Substitutions in a minibinder against a TraR/DksA family regulator

A phenylalanine was the only aromatic residue in the site, a helical surface where aliphatic side chains and a methionine lay among polar and charged groups. The target was a TraR/DksA family transcriptional regulator from Rubrobacteraceae. All structures were modeled, and every verdict on binding was a prediction drawn from them, not a measurement.

Target sequence: MSDGGIDRRFVERQRQRLLQLKEELERIQSGVEEDQRERREEGDFTQHDRGDQSQYLFSRSMDATLGEQVDRRLEEVNRALQKIEEGSYGVCDDTGERIPRGRLEAVPEAVRTLEAQQRYERERRPPA

Starting binder, 63 residues: SSFPPSPSSEILMDLFAELLQKMLGRPVDVPEDDLRAAVEYAEKNGNIHKGFQKLLDKYKKQQ

A model of the two together, with the target as the first chain:
């Protein structure tokens, strides 16, 4: 849309930020996979009764949670890029309300208002 | 760009904050400076695990 609530210059800037964000999320994903491989080769999976249980649980939880978080943010980045192509960037996927510009500046991959995002996460129940 | 938070640093800061809450099992308000320090350590050493471990050790002691 021409210069309604979100102008073309803002959208073009956000497109570049999203492309850079995508590249960096992919780099983080690769780093997580590399750390995971290094721990396996070094025997980071030691198990002892008390002190080592926290380290074991940390390693398993960290790997699973980071992988899920990175995947989720990549999906949102790709969806936001798609919305730029469709002309709907800045419009909440769930409610059709406008996403405040301040939120888009802080979170360029935002596809929901903050309230809609909180509701979405409660109903979806993120994996552990 | 390279002086202010980079996009990669901000992403890791958000991920560390979420991970910390999950591992502690409670909400935690983590100052941005603490998140940034942990992320900078992770990036400097090329090891996300070690950067997060520093953060976890600090906040595991607080009740």
């Amino acid at each position: 849309m021409s210069d309604g609530g979100i102008d073309r210059r803002f959208v073009e800037r956000q497109r570049q930020r999203l492309l850079q964000l995508k590249e960096e999320l992919e780099r983080i994903q690769s780093g997580v996979e590399e750390d995971q491989r290094e721990r396996r080769e070094e025997g980071d999976f030691t198990q002892h009764d008390r002190g080592d249980q926290s380290q074991y649980l940390f390693s398993r939880s960290m790997d699973a949670t980071l992988g899920e978080q990175v995947d989720r943010r990549l999906e949102e980045v790709n969806r936001a890029l798609q919305k730029i192509e469709e002309g709907s960037y800045g419009v909440c996927d769930d409610t059709g309300e406008r996403i405040p510009r301040g939120r888009l500046e802080a979170v360029p991959e935002a596809v929901r208002t903050l309230e809609a995002q909180q509701r979405y996460e409660r109903e979806r129940r993120p994996p552990a | 760009s390279s002086f202010p938070p980079s996009p990669s640093s901000e992403i890791l800061m958000d991920l560390f904050a979420e991970l910390l809450q999950k591992m502690l099992g409670r909400p935690v308000d983590v100052p941005e400076d603490d998140l940034r320090a942990a992320v900078e350590y992770a990036e400097k050493n090329g090891n996300i695990h070690k950067g997060f471990q520093k953060l976890l050790d600090k906040y595991k002691k607080q009740q």

The binder's first helix initially lay against the target's Leu21, Ile28, Thr65, Leu66 and Gln69, while its third reached Asp35, Arg39, Phe58 and Met62. Each candidate was compared with the parent, the best design up to that point. Substituted residues below belong to the binder, and the residues they touched belong to the target.

1. The first candidate had valine in place of Ile11, glutamine in place of Leu19, aspartate in place of Lys22 and glutamine in place of Asn47. Ile11 had touched Leu21, Glu24 and Ile28; Leu19, Thr65 and Leu66; Lys22, Thr65; and Asn47, faintly, Asp35 and Glu38. When these substitutions were modeled, the complex was essentially unaffected, and the parent stayed. Hydrogen bonds formed from Gln19 to the target backbone, Asp22 to Gln69 and Gln47 to Glu38, perhaps only repaying the cost of shedding water.

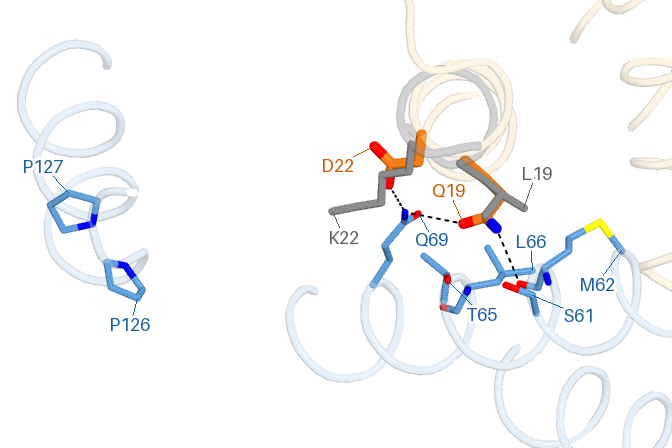
Glutamine in place of Leu19 and aspartate in place of Lys22 near Thr65, Leu66 and Gln69, with old side chains gray, new ones orange and target residues blue. Each close-up shows one of several predicted models, with close polar atoms joined by dashes; the discussion ignores those that don't recur across predictions.

2. Alanine went in place of Leu19, which had rested on Thr65 and Leu66 from the first helix. The prediction was an improvement, and this became the parent. Ala19 only grazed the target, but the binder's Leu15 gained Val70, Phe16 gained Leu66 and Met23 gained Thr65. A smaller side chain probably let the helix settle closer.

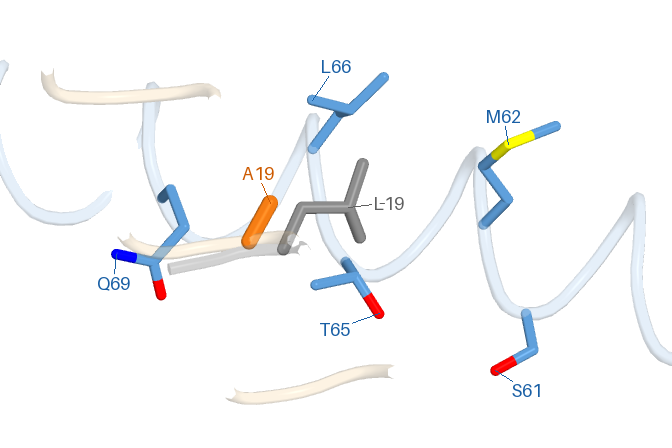
Alanine in place of Leu19, beside Thr65, Leu66 and Gln69.

3. This candidate combined arginine in place of Lys22, isoleucine in place of Met23, aspartate in place of Ile48 and threonine in place of Phe52. Lys22 had touched Thr65; Met23, Phe58, Ser61, Met62 and Thr65; Ile48, Ile28, Gly31, Val32 and Asp35; and Phe52, Met62 and Leu66. The variant was predicted to lower affinity sharply and was dropped. Asp48 held no steady contact, Thr52 lost Leu66 and Ile23 lost Thr65. Polar groups on a hydrophobic face were a likely cause, though no substitution was isolated.

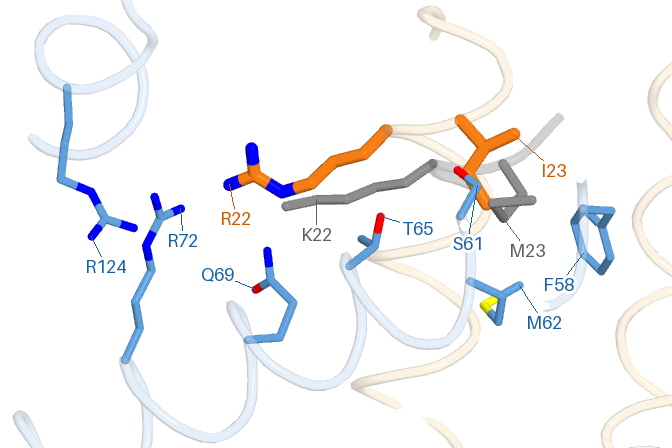
Isoleucine in place of Met23 and arginine in place of Lys22, near Phe58, Met62 and Thr65.

4. Glutamine went in place of Phe3, a loop residue without a steady target contact. Following this substitution, the modeled complex was about equally stable, and the parent was retained. Gln3 also stayed clear of the target, which probably explained the indifference.

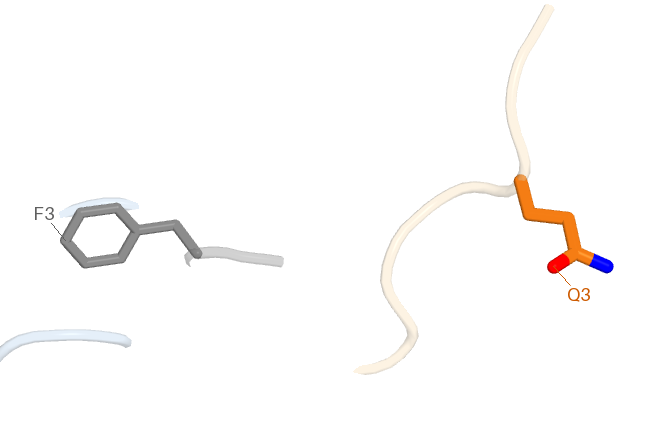
Glutamine in place of Phe3, with the old binder laid onto the new pose and no target residue near enough to draw.

5. Arginine went in place of Lys60, which had brushed Phe58 from the third helix. Once it was introduced, predicted binding became neither tighter nor weaker, and the parent stood. Arg60 lay against the ring, but the binder's Asn47 lost its packing on Asp35, so the changes may have canceled.

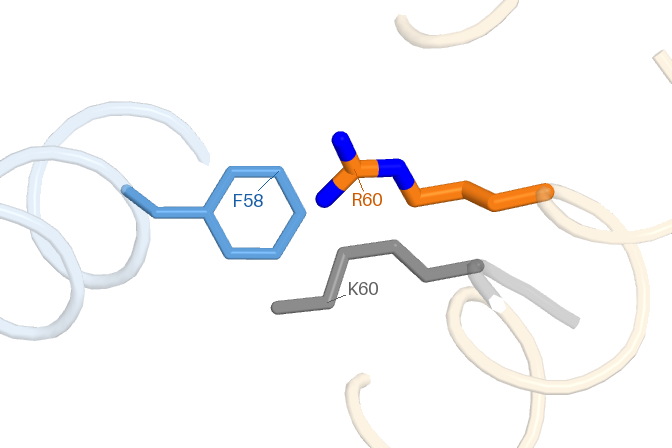
Arginine in place of Lys60, next to Phe58.

6. Next came threonine in place of Ser6, alanine in place of Ile11, serine in place of Asp14 and leucine in place of Ala19. Ile11 had covered Leu21, Glu24, Leu25 and Ile28. Ser6 had no steady partner, Asp14 had grazed Arg73, and Ala19 had skimmed Thr65, Leu66 and Gln69. This binder was a weaker predicted hit than the parent and was set aside. Ser14 hydrogen-bonded to Arg73, but Ala11 scarcely reached its patch, and the binder's Phe16 and Met23 lost the contacts gained in candidate 2. Both lost bulk at position 11 and restored bulk at 19 could have contributed.

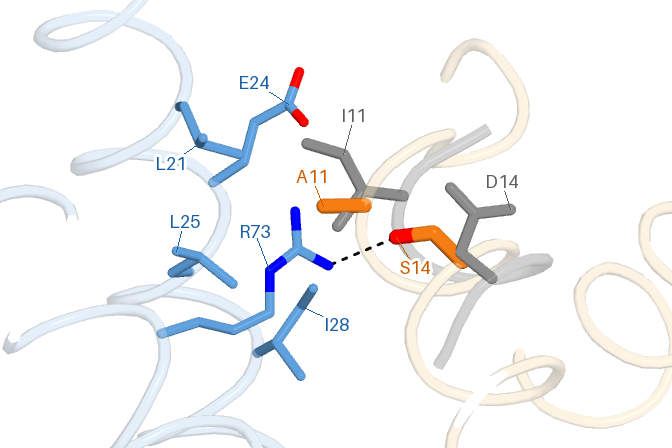
Alanine in place of Ile11 and serine in place of Asp14, near Leu21, Leu25, Ile28 and Arg73.

7. Isoleucine went in place of Leu15, which had contacted Ile28, Gln69 and Val70. When this was modeled, the complex was stabilized, and the candidate became the parent. Ile15 kept Ile28 and Val70 and made no new contact. Branching nearer the backbone may simply have fitted better.

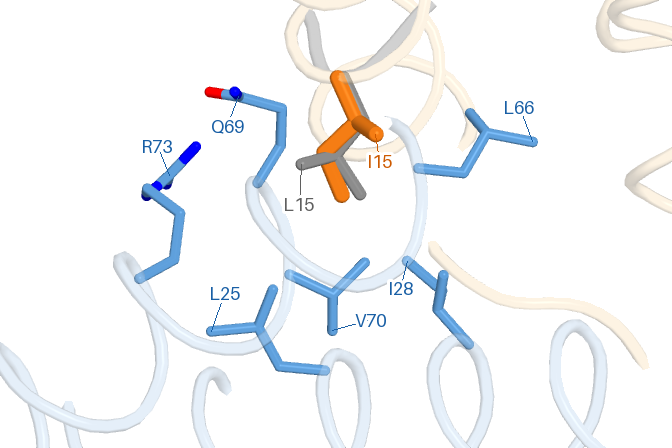
Isoleucine in place of Leu15, among Ile28, Leu66, Gln69 and Val70.

8. Isoleucine went in place of Leu12, whose partner had been Ile28. The computed result was a setback, so leucine stayed. Ile12 still touched Ile28, but the binder's His49 lost its hydrogen bonds to Asp35 and Arg39. The altered shape may have shifted how the third helix sat.

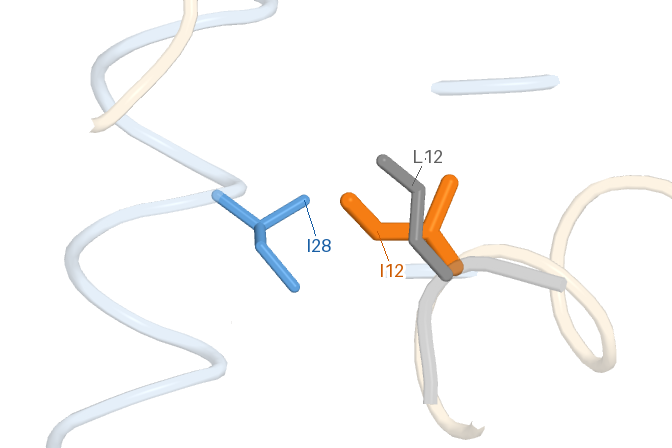
Isoleucine in place of Leu12, against Ile28.

9. This candidate carried glutamine in place of Pro5, methionine in place of Pro7, leucine in place of Ile15 and valine in place of Ile48. Neither proline had held a steady contact; Ile15 had touched Ile28 and Val70, and Ile48 had touched Ile28, Gly31, Val32 and Asp35. It was predicted to be strongly affinity-lowering and was discarded. Met7 reached Leu21, but Val48 lost Ile28 and Gly31. That loss, the reversal of candidate 7 and a looser loop were all possible causes.

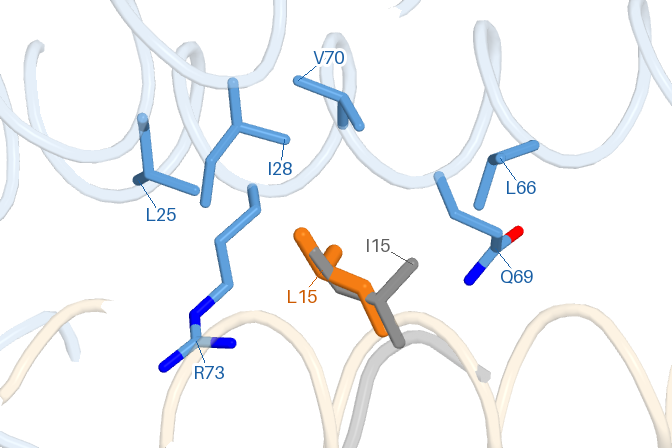
Leucine in place of Ile15, among Ile28, Gln69 and Val70.

10. Arginine went in place of Leu12, the neighbor of the target's Ile28. Following this substitution, the modeled complex was far less stable, and the parent remained. Arg12 still reached Ile28, but the binder's Ile48 no longer did. A long, charged side chain probably disrupted this hydrophobic cluster.

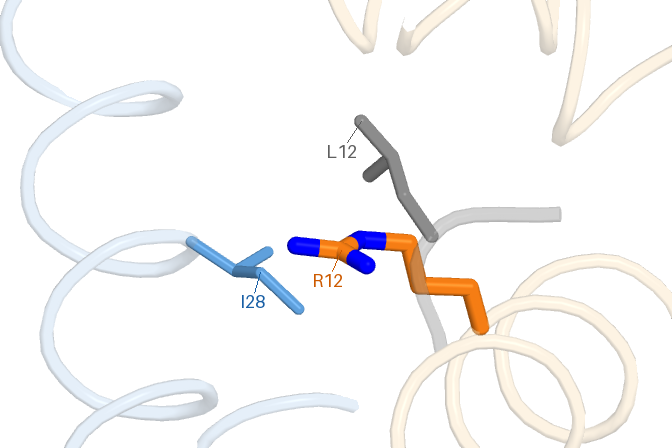
Arginine in place of Leu12, beside Ile28.

11. Valine went in place of Phe16, which had leaned on Leu66. Once it was introduced, predicted binding became much weaker, and phenylalanine was kept. Val16 had no steady target contact, and the binder's Ile48 lost Ile28 and Val32. The ring had apparently both covered Leu66 and supported the third helix.

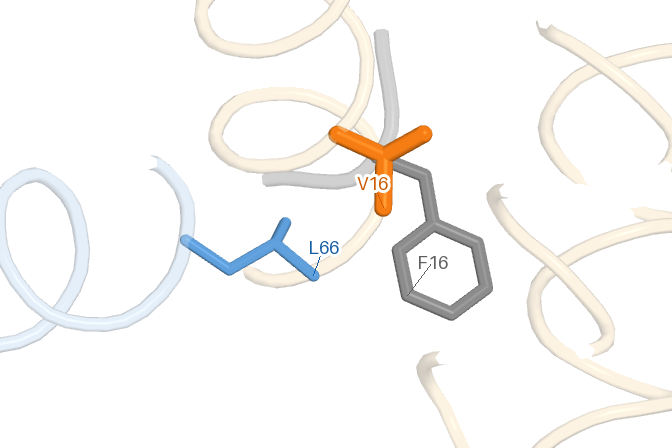
Valine in place of Phe16, with Leu66.

12. Tyrosine went in place of Phe16, again at the contact with Leu66. This binder was a comparable predicted hit, leaving the parent unchanged. Tyr16 maintained the contact, suggesting that the large ring mattered and an added hydroxyl was tolerable.

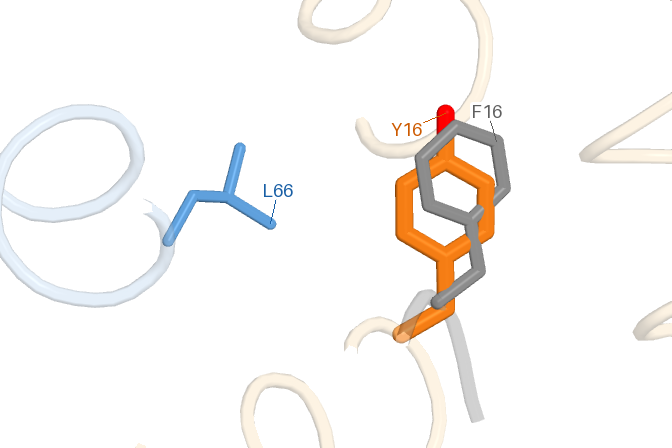
Tyrosine in place of Phe16, with Leu66.

13. Histidine went in place of Phe52, which had covered Met62 and Leu66 from the third helix. When this was modeled, the complex was greatly destabilized, and the candidate was dropped. His52 touched the same residues, while the binder's His49 lost its backbone hydrogen bond to Asp35. A smaller, polar ring probably suited these greasy partners poorly.

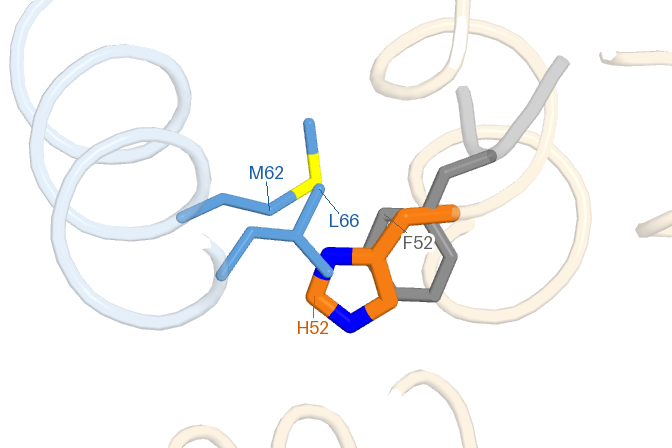
Histidine in place of Phe52, against Met62 and Leu66.

14. Phenylalanine went in place of Ile11, which had sat on Leu21, Glu24 and Leu25. The prediction was a large setback, so the parent stayed. Phe11 kept the leucines but traded Glu24 for Glu109, and the binder's Lys22 came near the like-charged Arg72 of the target. The ring may have been too bulky to let the helix seat properly.

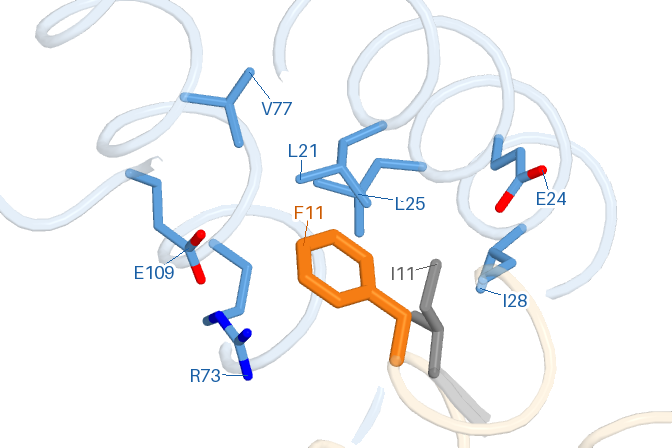
Phenylalanine in place of Ile11, near Leu21, Leu25 and Glu109.

15. Serine went in place of Asn47, a loop residue that had rested against Asp35. The variant was predicted to enhance affinity and became the parent. Ser47 hardly touched Asp35, while the binder's His49 gained packing on Asp63. Reduced crowding was possible, but the contacts offered no clear explanation.

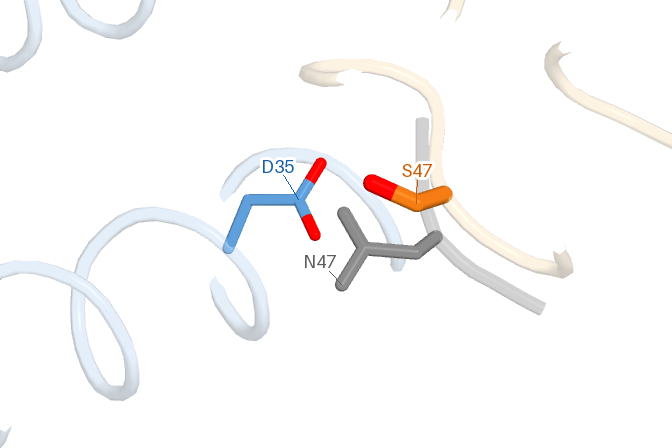
Serine in place of Asn47, near Asp35.

16. This candidate had tryptophan in place of Ser8, valine in place of Ile11, arginine in place of His49 and methionine in place of Leu56. Ser8 had grazed Glu24, Arg27 and Ile28; Ile11 had covered Leu21, Glu24, Leu25 and Ile28; His49 had hydrogen-bonded to Asp35, Arg39, Ser59 and Asp63; and Leu56 had touched Phe58 and Met62. Following these substitutions, the modeled complex was more stable, and all were carried forward. Val11 and Met56 kept the old partners, and Trp8 had no steady one. Arg49 formed a salt bridge with Asp63 despite the nearby positive Arg39, and the binder's Ser47 hydrogen-bonded to Asp35. These polar links may have helped, but credit could not be apportioned.

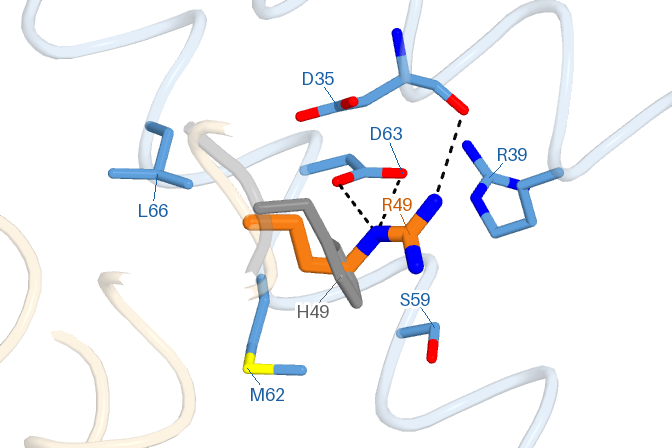
Arginine in place of His49, among Asp35, Arg39, Met62 and Asp63.

17. Tyrosine went in place of Ile15, which in this parent touched Gln69 and Val70. Once it was introduced, predicted binding became far weaker, and isoleucine stayed. Tyr15 added Ile28 and a hydrogen bond to the Leu66 backbone, but the binder's Val11 lost Ile28, and its Phe16 and Ala19 lost Leu66. The ring probably wedged the surfaces apart.

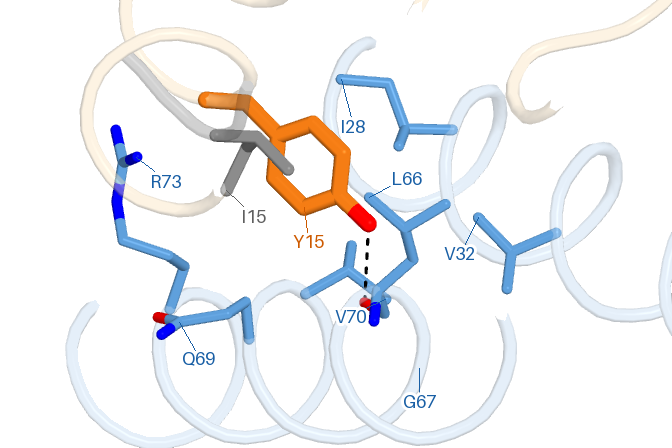
Tyrosine in place of Ile15, among Ile28, Leu66, Gln69 and Val70.

18. Valine went in place of Ile15, at the same contact with Gln69 and Val70. The predicted hit was comparable to the parent, which was retained. Val15 touched only Val70, so a compact side chain branched near the backbone seemed sufficient.

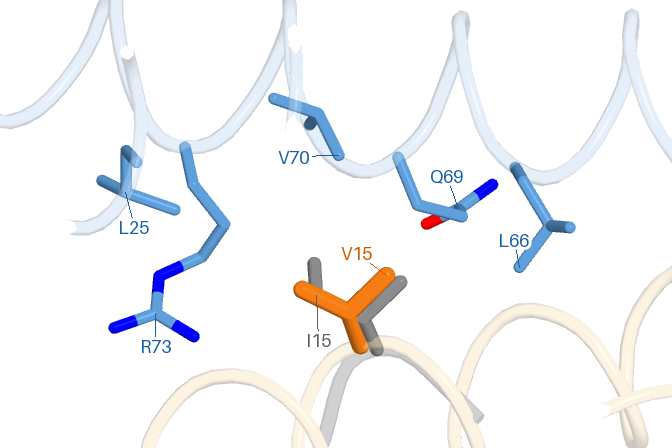
Valine in place of Ile15, near Gln69 and Val70.

19. This candidate combined tyrosine in place of Ser1, tryptophan in place of Pro5, isoleucine in place of Leu12 and histidine in place of Arg49. Ser1 and Pro5 had no steady partners, Leu12 had touched Ile28, and Arg49 had bonded to Asp35 and Asp63. When it was modeled, the complex was strongly destabilized, and the parent stood. The salt bridge to Asp63 gave way to a hydrogen bond, and the binder's Ser47 and Ile48 lost their bonds to Asp35. Ile12 had already been unfavorable alone, so histidine could not take sole blame.

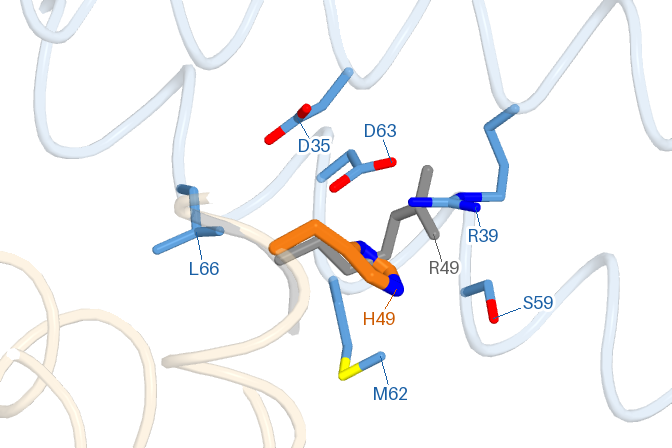
Histidine in place of Arg49, among Asp35, Arg39, Ser59 and Asp63.

The best design overall was candidate 16, with a confidently modeled interface and predicted binding far better than the start. It carried the substitutions Trp8, Val11, Ile15, Ala19, Ser47, Arg49 and Met56.

Final binder: SSFPPSPWSEVLMDIFAEALQKMLGRPVDVPEDDLRAAVEYAEKNGSIRKGFQKLMDKYKKQQ

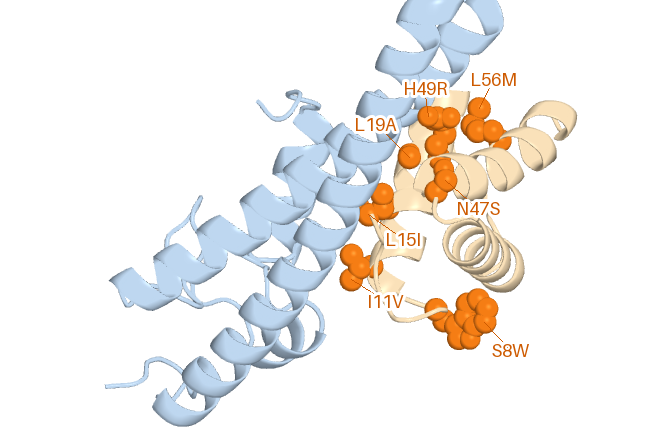
The final complex, with the target pale blue, the binder pale orange and side chains that differ from the start as orange spheres.

The predictions favored a closely fitted hydrophobic face. On the binder's first helix, this meant valine or isoleucine at 11 against the target's Leu21 and Leu25, leucine at 12 against Ile28, isoleucine or valine at 15 against Val70, phenylalanine or tyrosine at 16 against Leu66, and alanine at 19. The binder's Met23, Ile48, Phe52 and Met56 covered the target's Val32, Phe58 and Met62, although of these only position 52 was tested alone. At the polar edge, the models favored serine at 47 near the target's Asp35 and, less certainly, arginine at 49 near Asp63. They disfavored aromatic rings at 11 and 15, isoleucine or arginine at 12, valine at 16, and polar side chains at 52 and probably 48.